# Design review of a nanobody against MoeB

The target was the molybdopterin biosynthesis protein MoeB from Gimesia, possibly a single domain of it.

Target sequence: MQTISTTELRGKMQRNEKGILVNTLTQDEFEKAHIPNSLNIPEQQDDFVSQVEQAAGSKELPVIVYCASQECGSSEQAAQKLEQAGFSNVYDYEGGANSWSEAGEQLVAGA

Starting nanobody, numbered sequentially along the chain: QVQLQESGGGLVQAGGSLRLSCAASGSLSRFVLLGWYRQAPGKEREFVAGITFNGNTYYADSVKGRFTISRDNAKNTVYLQMNSLKPEDTAVYYCAVAKHADIWRGFTDPAKYDYWGQGTQVTVSS

This is the structural model for those sequences.
Amino acid sequence: MQTISTTELRGKMQRNEKGILVNTLTQDEFEKAHIPNSLNIPEQQDDFVSQVEQAAGSKELPVIVYCASQECGSSEQAAQKLEQAGFSNVYDYEGGANSWSEAGEQLVAGA
Amino acid sequence: QVQLQESGGGLVQAGGSLRLSCAASGSLSRFVLLGWYRQAPGKEREFVAGITFNGNTYYADSVKGRFTISRDNAKNTVYLQMNSLKPEDTAVYYCAVAKHADIWRGFTDPAKYDYWGQGTQVTVSS
Repeated sequence: MQTISTTELRGKMQRNEKGILVNTLTQDEFEKAHIPNSLNIPEQQDDFVSQVEQAAGSKELPVIVYCASQECGSSEQAAQKLEQAGFSNVYDYEGGANSWSEAGEQLVAGA
Repeated sequence: QVQLQESGGGLVQAGGSLRLSCAASGSLSRFVLLGWYRQAPGKEREFVAGITFNGNTYYADSVKGRFTISRDNAKNTVYLQMNSLKPEDTAVYYCAVAKHADIWRGFTDPAKYDYWGQGTQVTVSS
């Protein structure tokens, strides 16, 4: 399992790199605050892996998972599930929404 | 390729309701995001509502609580139920779909969407 920093994630967005950004929290938590351009696919739901595959269109597309902060474990668990299912390019943004905001980046609420 | 055709537009008095339909020529289940946009004369196209493949819905603040997006995969159709219509809702309404997510385009960015309908006129009289 690979990790990704705020600087690396910002760079991928600025370069328009292919990939999806997955918020692994519940829908209620996602609606309170999330990184722009995120899809909400809660890690706890039974069909998590199949929904990520549907959103990505393949198991080779880069998938970046994140949750609220370094202390939130759902993104690490999500990354492990995806790797075990054969995804080849999985990144855990461990700092999550909190690190994104602390770096001066924008979070959005609602949809 | 998929083709999208909107219907259900028309003239309605303020406070009234309309339901827009967007028929797709193929299966909607392969799209990550389905959405509605509108464009009033002299203005840029603006996001109205979206629904993701897994059922999450998103609304512009100006329509939240009045409009409801839904879809029927069996009929390959996306709907926009518009209640409590106001004159400022007057616009051409477009449906749009996206095959893929990406990390640089948000759900409200029109460049996210791969296929667009032709539009249907909604006119709300005072």

All structures and binding changes described here were predicted computationally, not measured.

## 1. F53N

The first candidate carried F53N in CDR2, and its predicted affinity decreased sharply. The nanobody's Phe53 had rested against a target helix at Gln51, Gln54 and Ala55. With asparagine, the complex could not be modelled reliably. A small polar amide was probably a poor substitute for the ring's broad surface, and the starting sequence remained the working design.

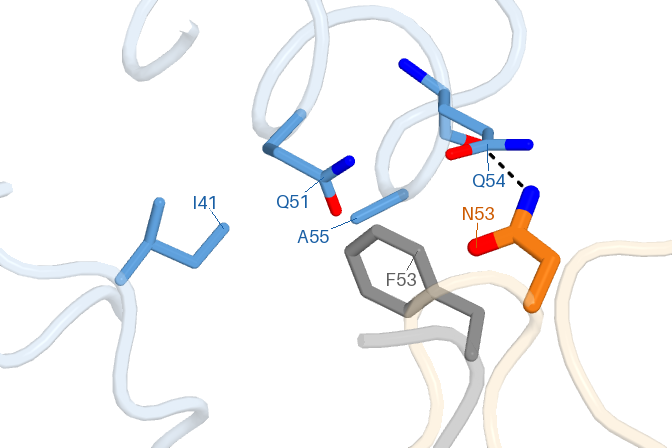
F53N is shown with the old side chain in gray, the new one in orange, and target residues Ile41, Gln51, Gln54 and Ala55 in blue. Here and below, any dashes link polar atoms that lie close in one sampled model; the text follows the consensus of the predictions, so the two can differ.

## 2. V32Q and A101G

Combining V32Q in CDR1 with A101G in CDR3 ranked far worse. Both original residues had touched target Leu39, and Val32 also reached target Ala55. The candidate had no dependable bound arrangement. Lost nonpolar contact or a looser CDR3 could have been responsible, but the replacements were not tested separately.

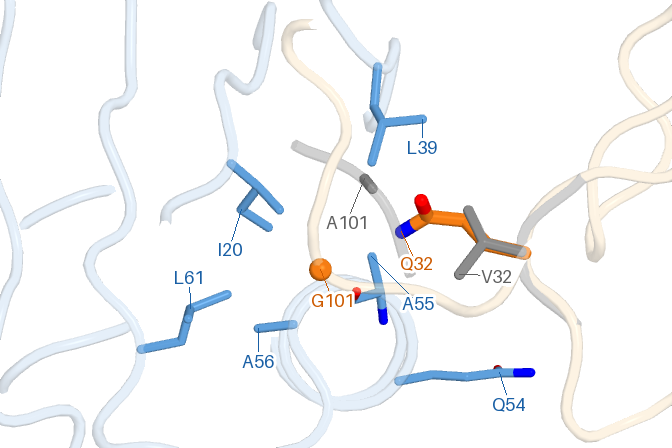
V32Q and A101G are overlaid on the earlier design's pose, near target Ile20, Leu39, Gln54, Ala55, Ala56 and Leu61.

## 3. I103T

I103T in CDR3 produced a large increase in predicted affinity. Isoleucine had lain against target Lys12, Met13, Gly19, Ile20 and Leu21. Threonine kept the backbone pairing with Gly19, touched Ile20 and Asn37, and formed hydrogen bonds to the backbones of Leu21 and Asn37. Its small, hydroxyl-bearing side chain plausibly suited these exposed backbone groups.

Elsewhere, nanobody Thr52 met target Leu39, Asn56 met target Phe30, and His100 bonded to the backbone of target Gln54. Phe53 lost target Ala55, and Ala101 lost target Leu39. This candidate became the working design.

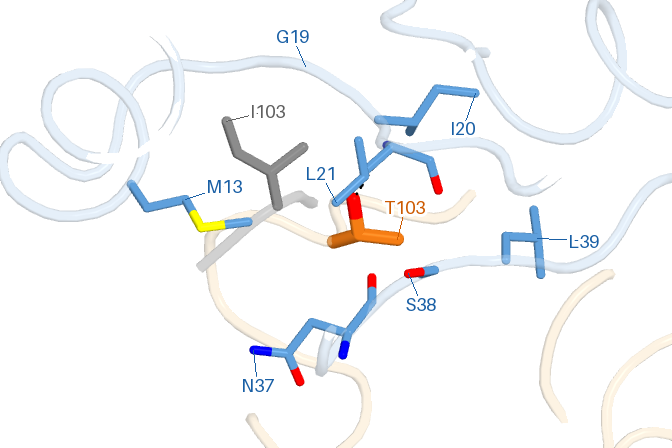
I103T is shown among target Met13, Gly19, Ile20, Leu21 and Asn37.

## 4. F53L

The CDR2 replacement F53L was predicted to impair binding. Phenylalanine now spanned target Leu39, Ile41, Gln51 and Gln54, whereas leucine reached only Gln51. The neighbouring nanobody residue Thr52 also lost Leu39. Hydrophobic character alone seemed insufficient without the ring's reach, so Phe53 stayed.

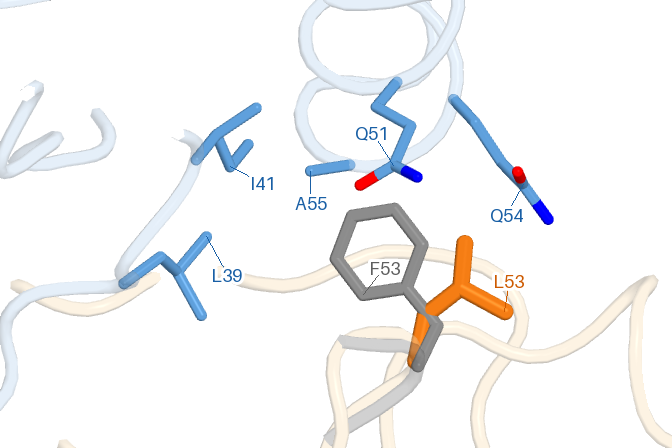
F53L is shown beside target Leu39, Ile41, Gln51, Gln54 and Ala55.

## 5. D102T and W104F

With D102T and W104F, both in CDR3, the candidate ranked better. Asp102 had only grazed the target from Glu17 to Ile20, while Thr102 paired its backbone with that of Gly19. Phe104 kept tryptophan's contacts with target Lys12, Met13, Glu17, Lys18, Gly19 and Ile64, and added Ile20 and Leu21. Its backbone also bonded to Asn16, Glu17 and Gly19.

Nanobody Phe53 regained target Ala55, Asn56 bonded to the backbone of target Asn40, and His100 reached target Ala56. In exchange, Val32 lost target Leu39, and Thr103 lost its bonds to target Gly19 and Leu21. The smaller ring may have let the loop settle closer, or removing a negative charge near Glu17 may have helped. Neither effect was isolated, and both replacements were carried forward.

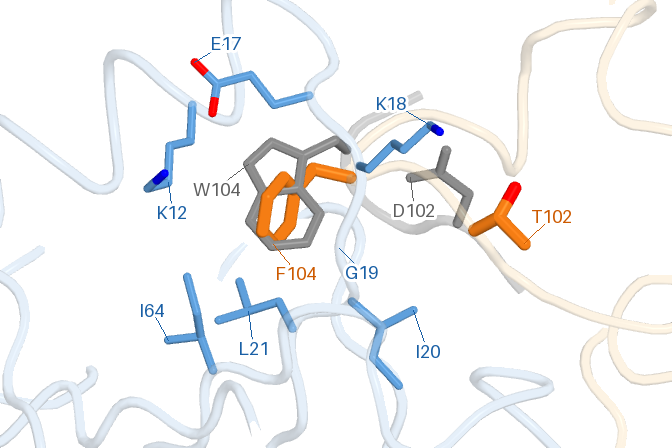
D102T and W104F are shown with target Lys12, Glu17 through Leu21, and Ile64.

## 6. T57W

Predicted affinity was essentially unchanged by T57W in CDR2. Tryptophan preserved the backbone hydrogen bond to target Ala111 and added contact with Gly110 and Ala111. These residues end the target chain shown, where extra packing may have offered little. Thr57 was retained.

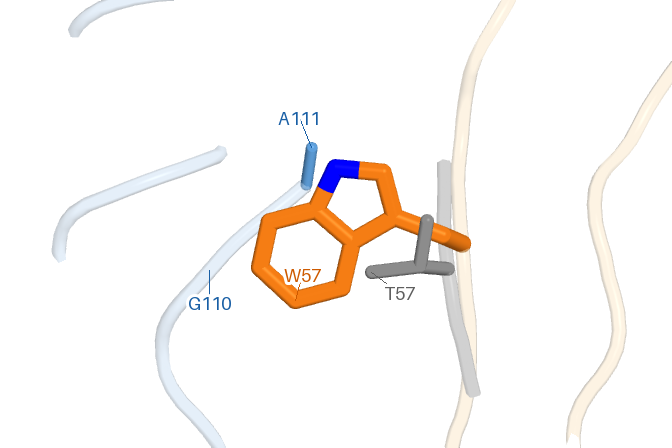
T57W is shown next to target Gly110 and Ala111.

## 7. H100I

The candidate carrying H100I in CDR3 was expected to be a much weaker binder. Isoleucine still lay against target Ala56 and Gly57, but its side chain could not reproduce histidine's hydrogen bond to the Gln54 backbone. That loss was a likely cause, although CDR2 contacts shifted too: Tyr58 replaced Asn56 against target Phe30, and Tyr59 reached target Ala111. The replacement was dropped.

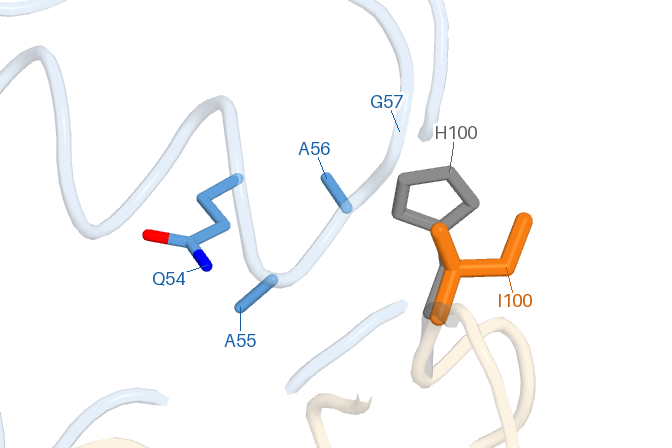
H100I is shown alongside target Gln54, Ala55, Ala56 and Gly57.

## 8. F53Y and F104N

Pairing F53Y in CDR2 with F104N in CDR3 ranked far worse. The working design had held Phe53 against target Ile41 and the Gln51 helix, and Phe104 against a patch including target Met13, Ile20, Leu21 and Ile64. No trustworthy complex emerged for the candidate. Putting an amide on that largely hydrophobic patch was a plausible cause, but harm from tyrosine's added hydroxyl could not be excluded.

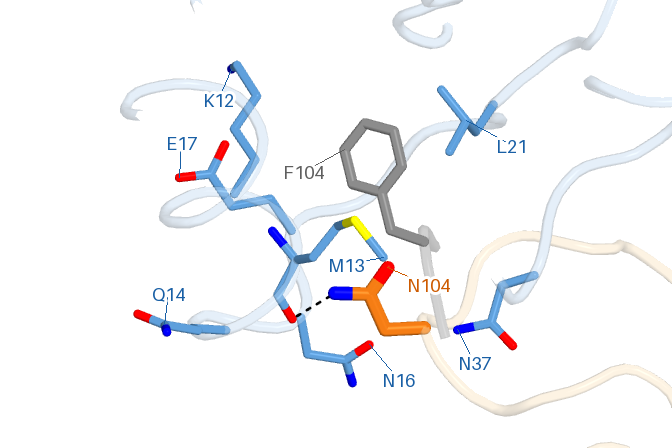
F104N is shown with target Lys12, Met13, Gln14, Asn16, Glu17, Leu21 and Asn37.

## 9. F53L

Tried on the updated working design, F53L again decreased predicted affinity. Phenylalanine had covered target Ile41, Gln51, Gln54 and Ala55, while leucine merely brushed the two glutamines. The same result with two different CDR3 sequences strengthened the case for keeping the ring.

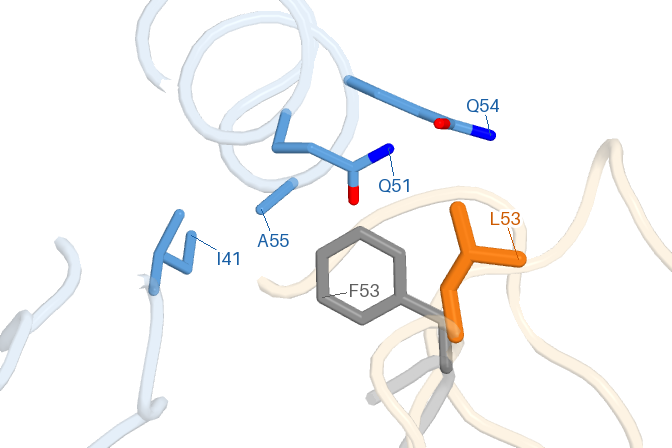
F53L is shown against target Ile41, Gln51, Gln54 and Ala55.

## 10. H100Q

H100Q in CDR3 was predicted to impair binding. Glutamine kept contact with target Gly57 but lost Ala56 and the hydrogen bond to the Gln54 backbone. Nanobody Asn56 gained packing against target Asn40, without making up the difference. Because glutamine can also donate hydrogen bonds, the result suggested that the shape of histidine mattered along with its polarity. His100 stayed.

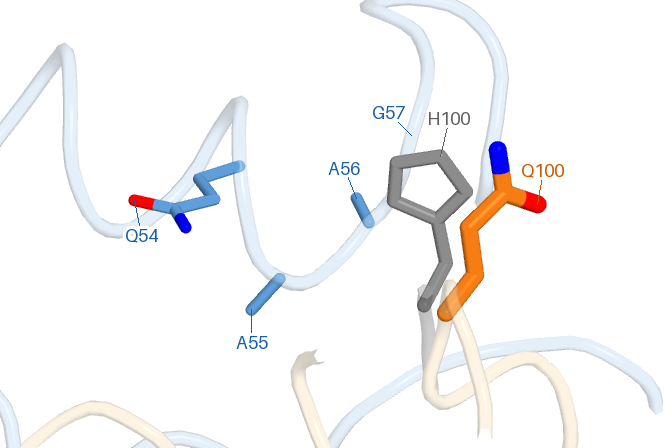
H100Q is shown near target Gln54 through Gly57.

## 11. F53L and T102S

A candidate combining F53L in CDR2 with T102S in CDR3 ranked worse. Leu53 again made only glancing contact with target Gln51 and Gln54, while Ser102 preserved the backbone pairing with target Gly19. F53L alone had caused a similar decline, so it could account for this one. Neither replacement was kept.

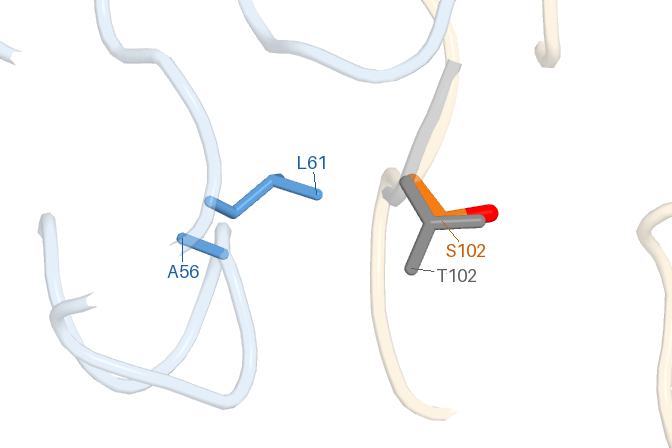
T102S is shown with target Ala56 and Leu61.

## 12. R30P and N56G

Predicted affinity fell steeply with R30P in CDR1 and N56G in CDR2. Position 30 scarcely reached target Gln54 with either side chain. Asn56 had contacted target Phe30 and Ala111 and bonded to the Asn40 backbone, whereas glycine lost the bond and most of that contact.

Restored contacts between Val32 and target Leu39, and between Thr103 and target Gly19, did not compensate. Removing Asn56 was the more visible loss, although proline might also have distorted CDR1. The pair was discarded.

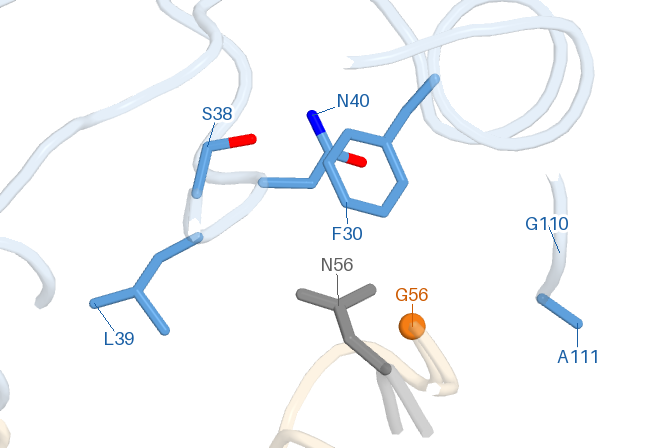
N56G is shown among target Phe30, Ser38, Leu39, Asn40, Gly110 and Ala111.

## 13. Y58D and F107G

Together, Y58D in CDR2 and F107G in CDR3 were predicted to impair binding severely. Tyr58 had leaned on target Asn37 and bonded to the Ser38 backbone, but the shorter aspartate hardly reached Asn37. Glycine gave up the contacts of Phe107 with target Asn37 and Leu39.

Nanobody Thr103 and Asp109 gained hydrogen bonds to target Gly19 and Asn16, respectively. Stripping two aromatic side chains from one stretch of the target probably outweighed those gains, though their separate costs were unknown. The working design was unchanged.

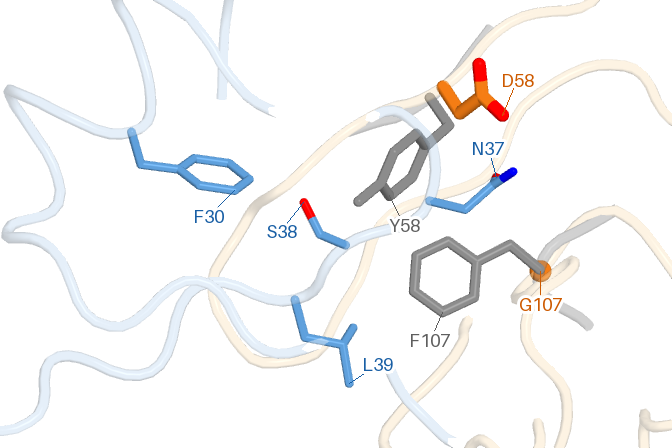
Y58D and F107G are shown beside target Phe30, Asn37, Ser38 and Leu39.

## 14. T102Y and R105W

The CDR3 replacements T102Y and R105W ranked far worse. Tyr102 maintained the backbone pairing with target Gly19. Arg105 had bonded to the backbones of target Met13 and Gln14, near a helix end where exposed carbonyls generally suit a positive side chain. Tryptophan lost the Gln14 bond while adding packing against Met13 and Asn37.

Elsewhere, Asp109 gained a bond to target Asn16, and Asn56 lost target Phe30. Either the loss of arginine or crowding by the large rings might have explained the decline, and both replacements were set aside.

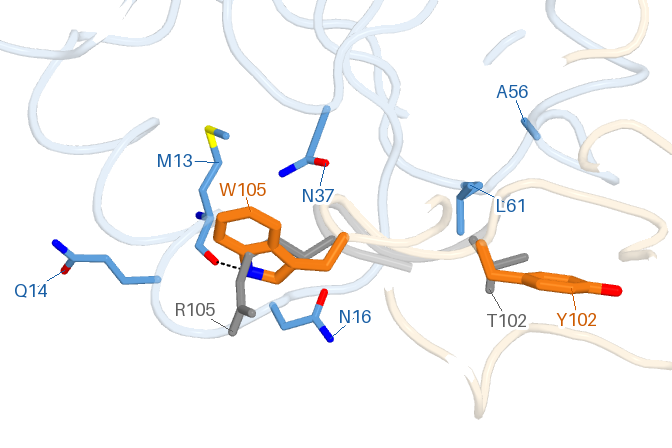
T102Y and R105W are shown with target Met13, Gln14, Asn16, Asn37, Ala56 and Leu61.

## 15. F107V

F107V in CDR3 was predicted to improve binding. The local contacts did not explain this, since valine only skimmed target Asn37 and Leu39, where phenylalanine had packed. Nanobody Thr52 also lost Leu39.

The smaller side chain may have let other residues settle: Asn56 gained packing against target Asn40, Arg105 reached target Asn37, and Asp109 bonded to target Asn16. That last bond had also appeared in much worse-ranked candidates, so it was no guarantee of improvement. Val107 entered the working design.

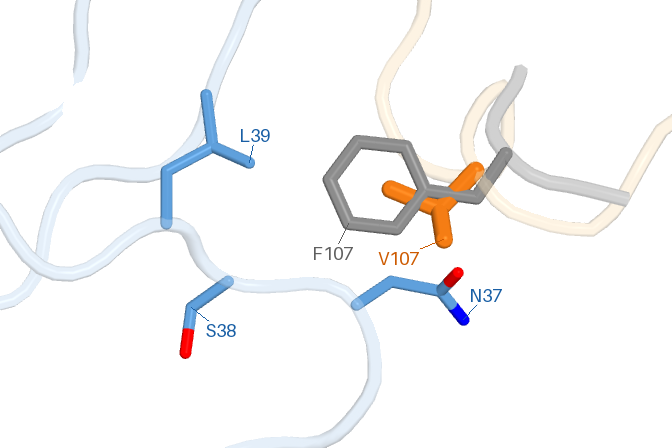
F107V is shown next to target Asn37, Ser38 and Leu39.

## 16. Y59I

Y59I in CDR2 left the ranking about the same. Neither side chain made consistent contact with the target, which fitted the neutral result, although nanobody Thr57 gained packing against target Ala111. Tyr59 was retained.

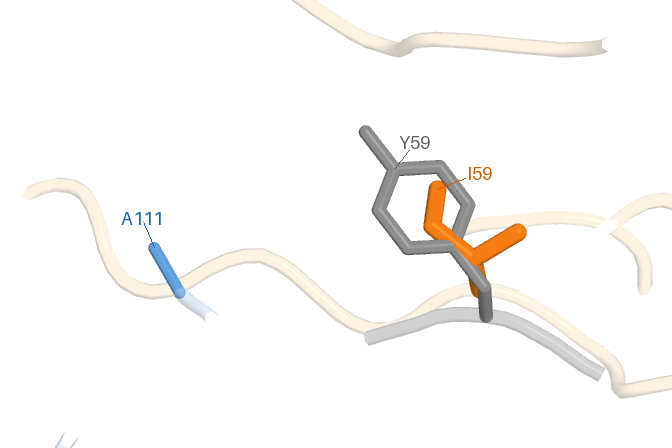
Y59I is shown with target Ala111.

## The final design

The best design was candidate 15, which carried D102T, I103T, W104F and F107V. It ranked far better than the starting nanobody, and its interface was predicted with confidence.

Final sequence: QVQLQESGGGLVQAGGSLRLSCAASGSLSRFVLLGWYRQAPGKEREFVAGITFNGNTYYADSVKGRFTISRDNAKNTVYLQMNSLKPEDTAVYYCAVAKHATTFRGVTDPAKYDYWGQGTQVTVSS

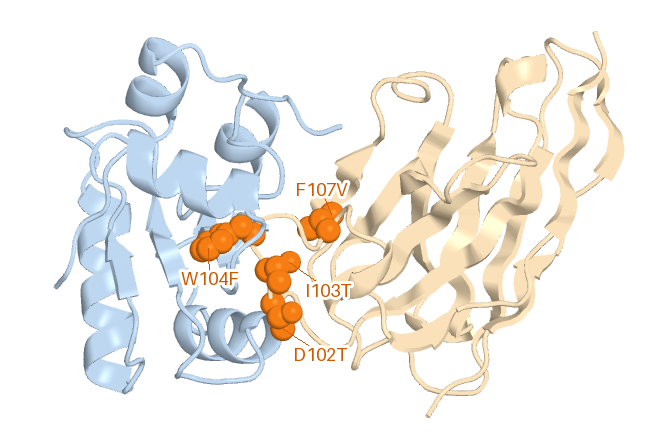
The final complex is shown with the target in pale blue, the nanobody in pale orange, and the side chains changed from the start as orange spheres.

## What this target wants from a binder

The predictions favored a CDR3 whose backbone paired with the target loop from Asn16 to Gly19, with Phe104 covering target Met13, Ile20, Leu21 and Ile64. Small, polar threonine at nanobody position 103 gave the clearest single gain. Thr102 and Phe104 were favored as a pair, and Arg105 supplied hydrogen bonds to the nearby helix end. At position 107, valine was preferred to phenylalanine despite making less contact.

Around target Gln51 to Gly57, the predictions favored an aromatic Phe53 and a hydrogen-bonding His100. Nanobody Asn54, Asn56 and Tyr58 added bonds to the target backbone at Asn40 and Ser38, although none was tested alone.

The predictions argued against leucine or asparagine at nanobody position 53, and against isoleucine or glutamine at 100. Glycine at 56, 101 or 107, aspartate at 58, asparagine at 104, and bulky rings at 102 and 105 also warranted caution, though each was seen only in a double replacement. Neither tryptophan at 57 nor isoleucine at 59 offered a predicted benefit.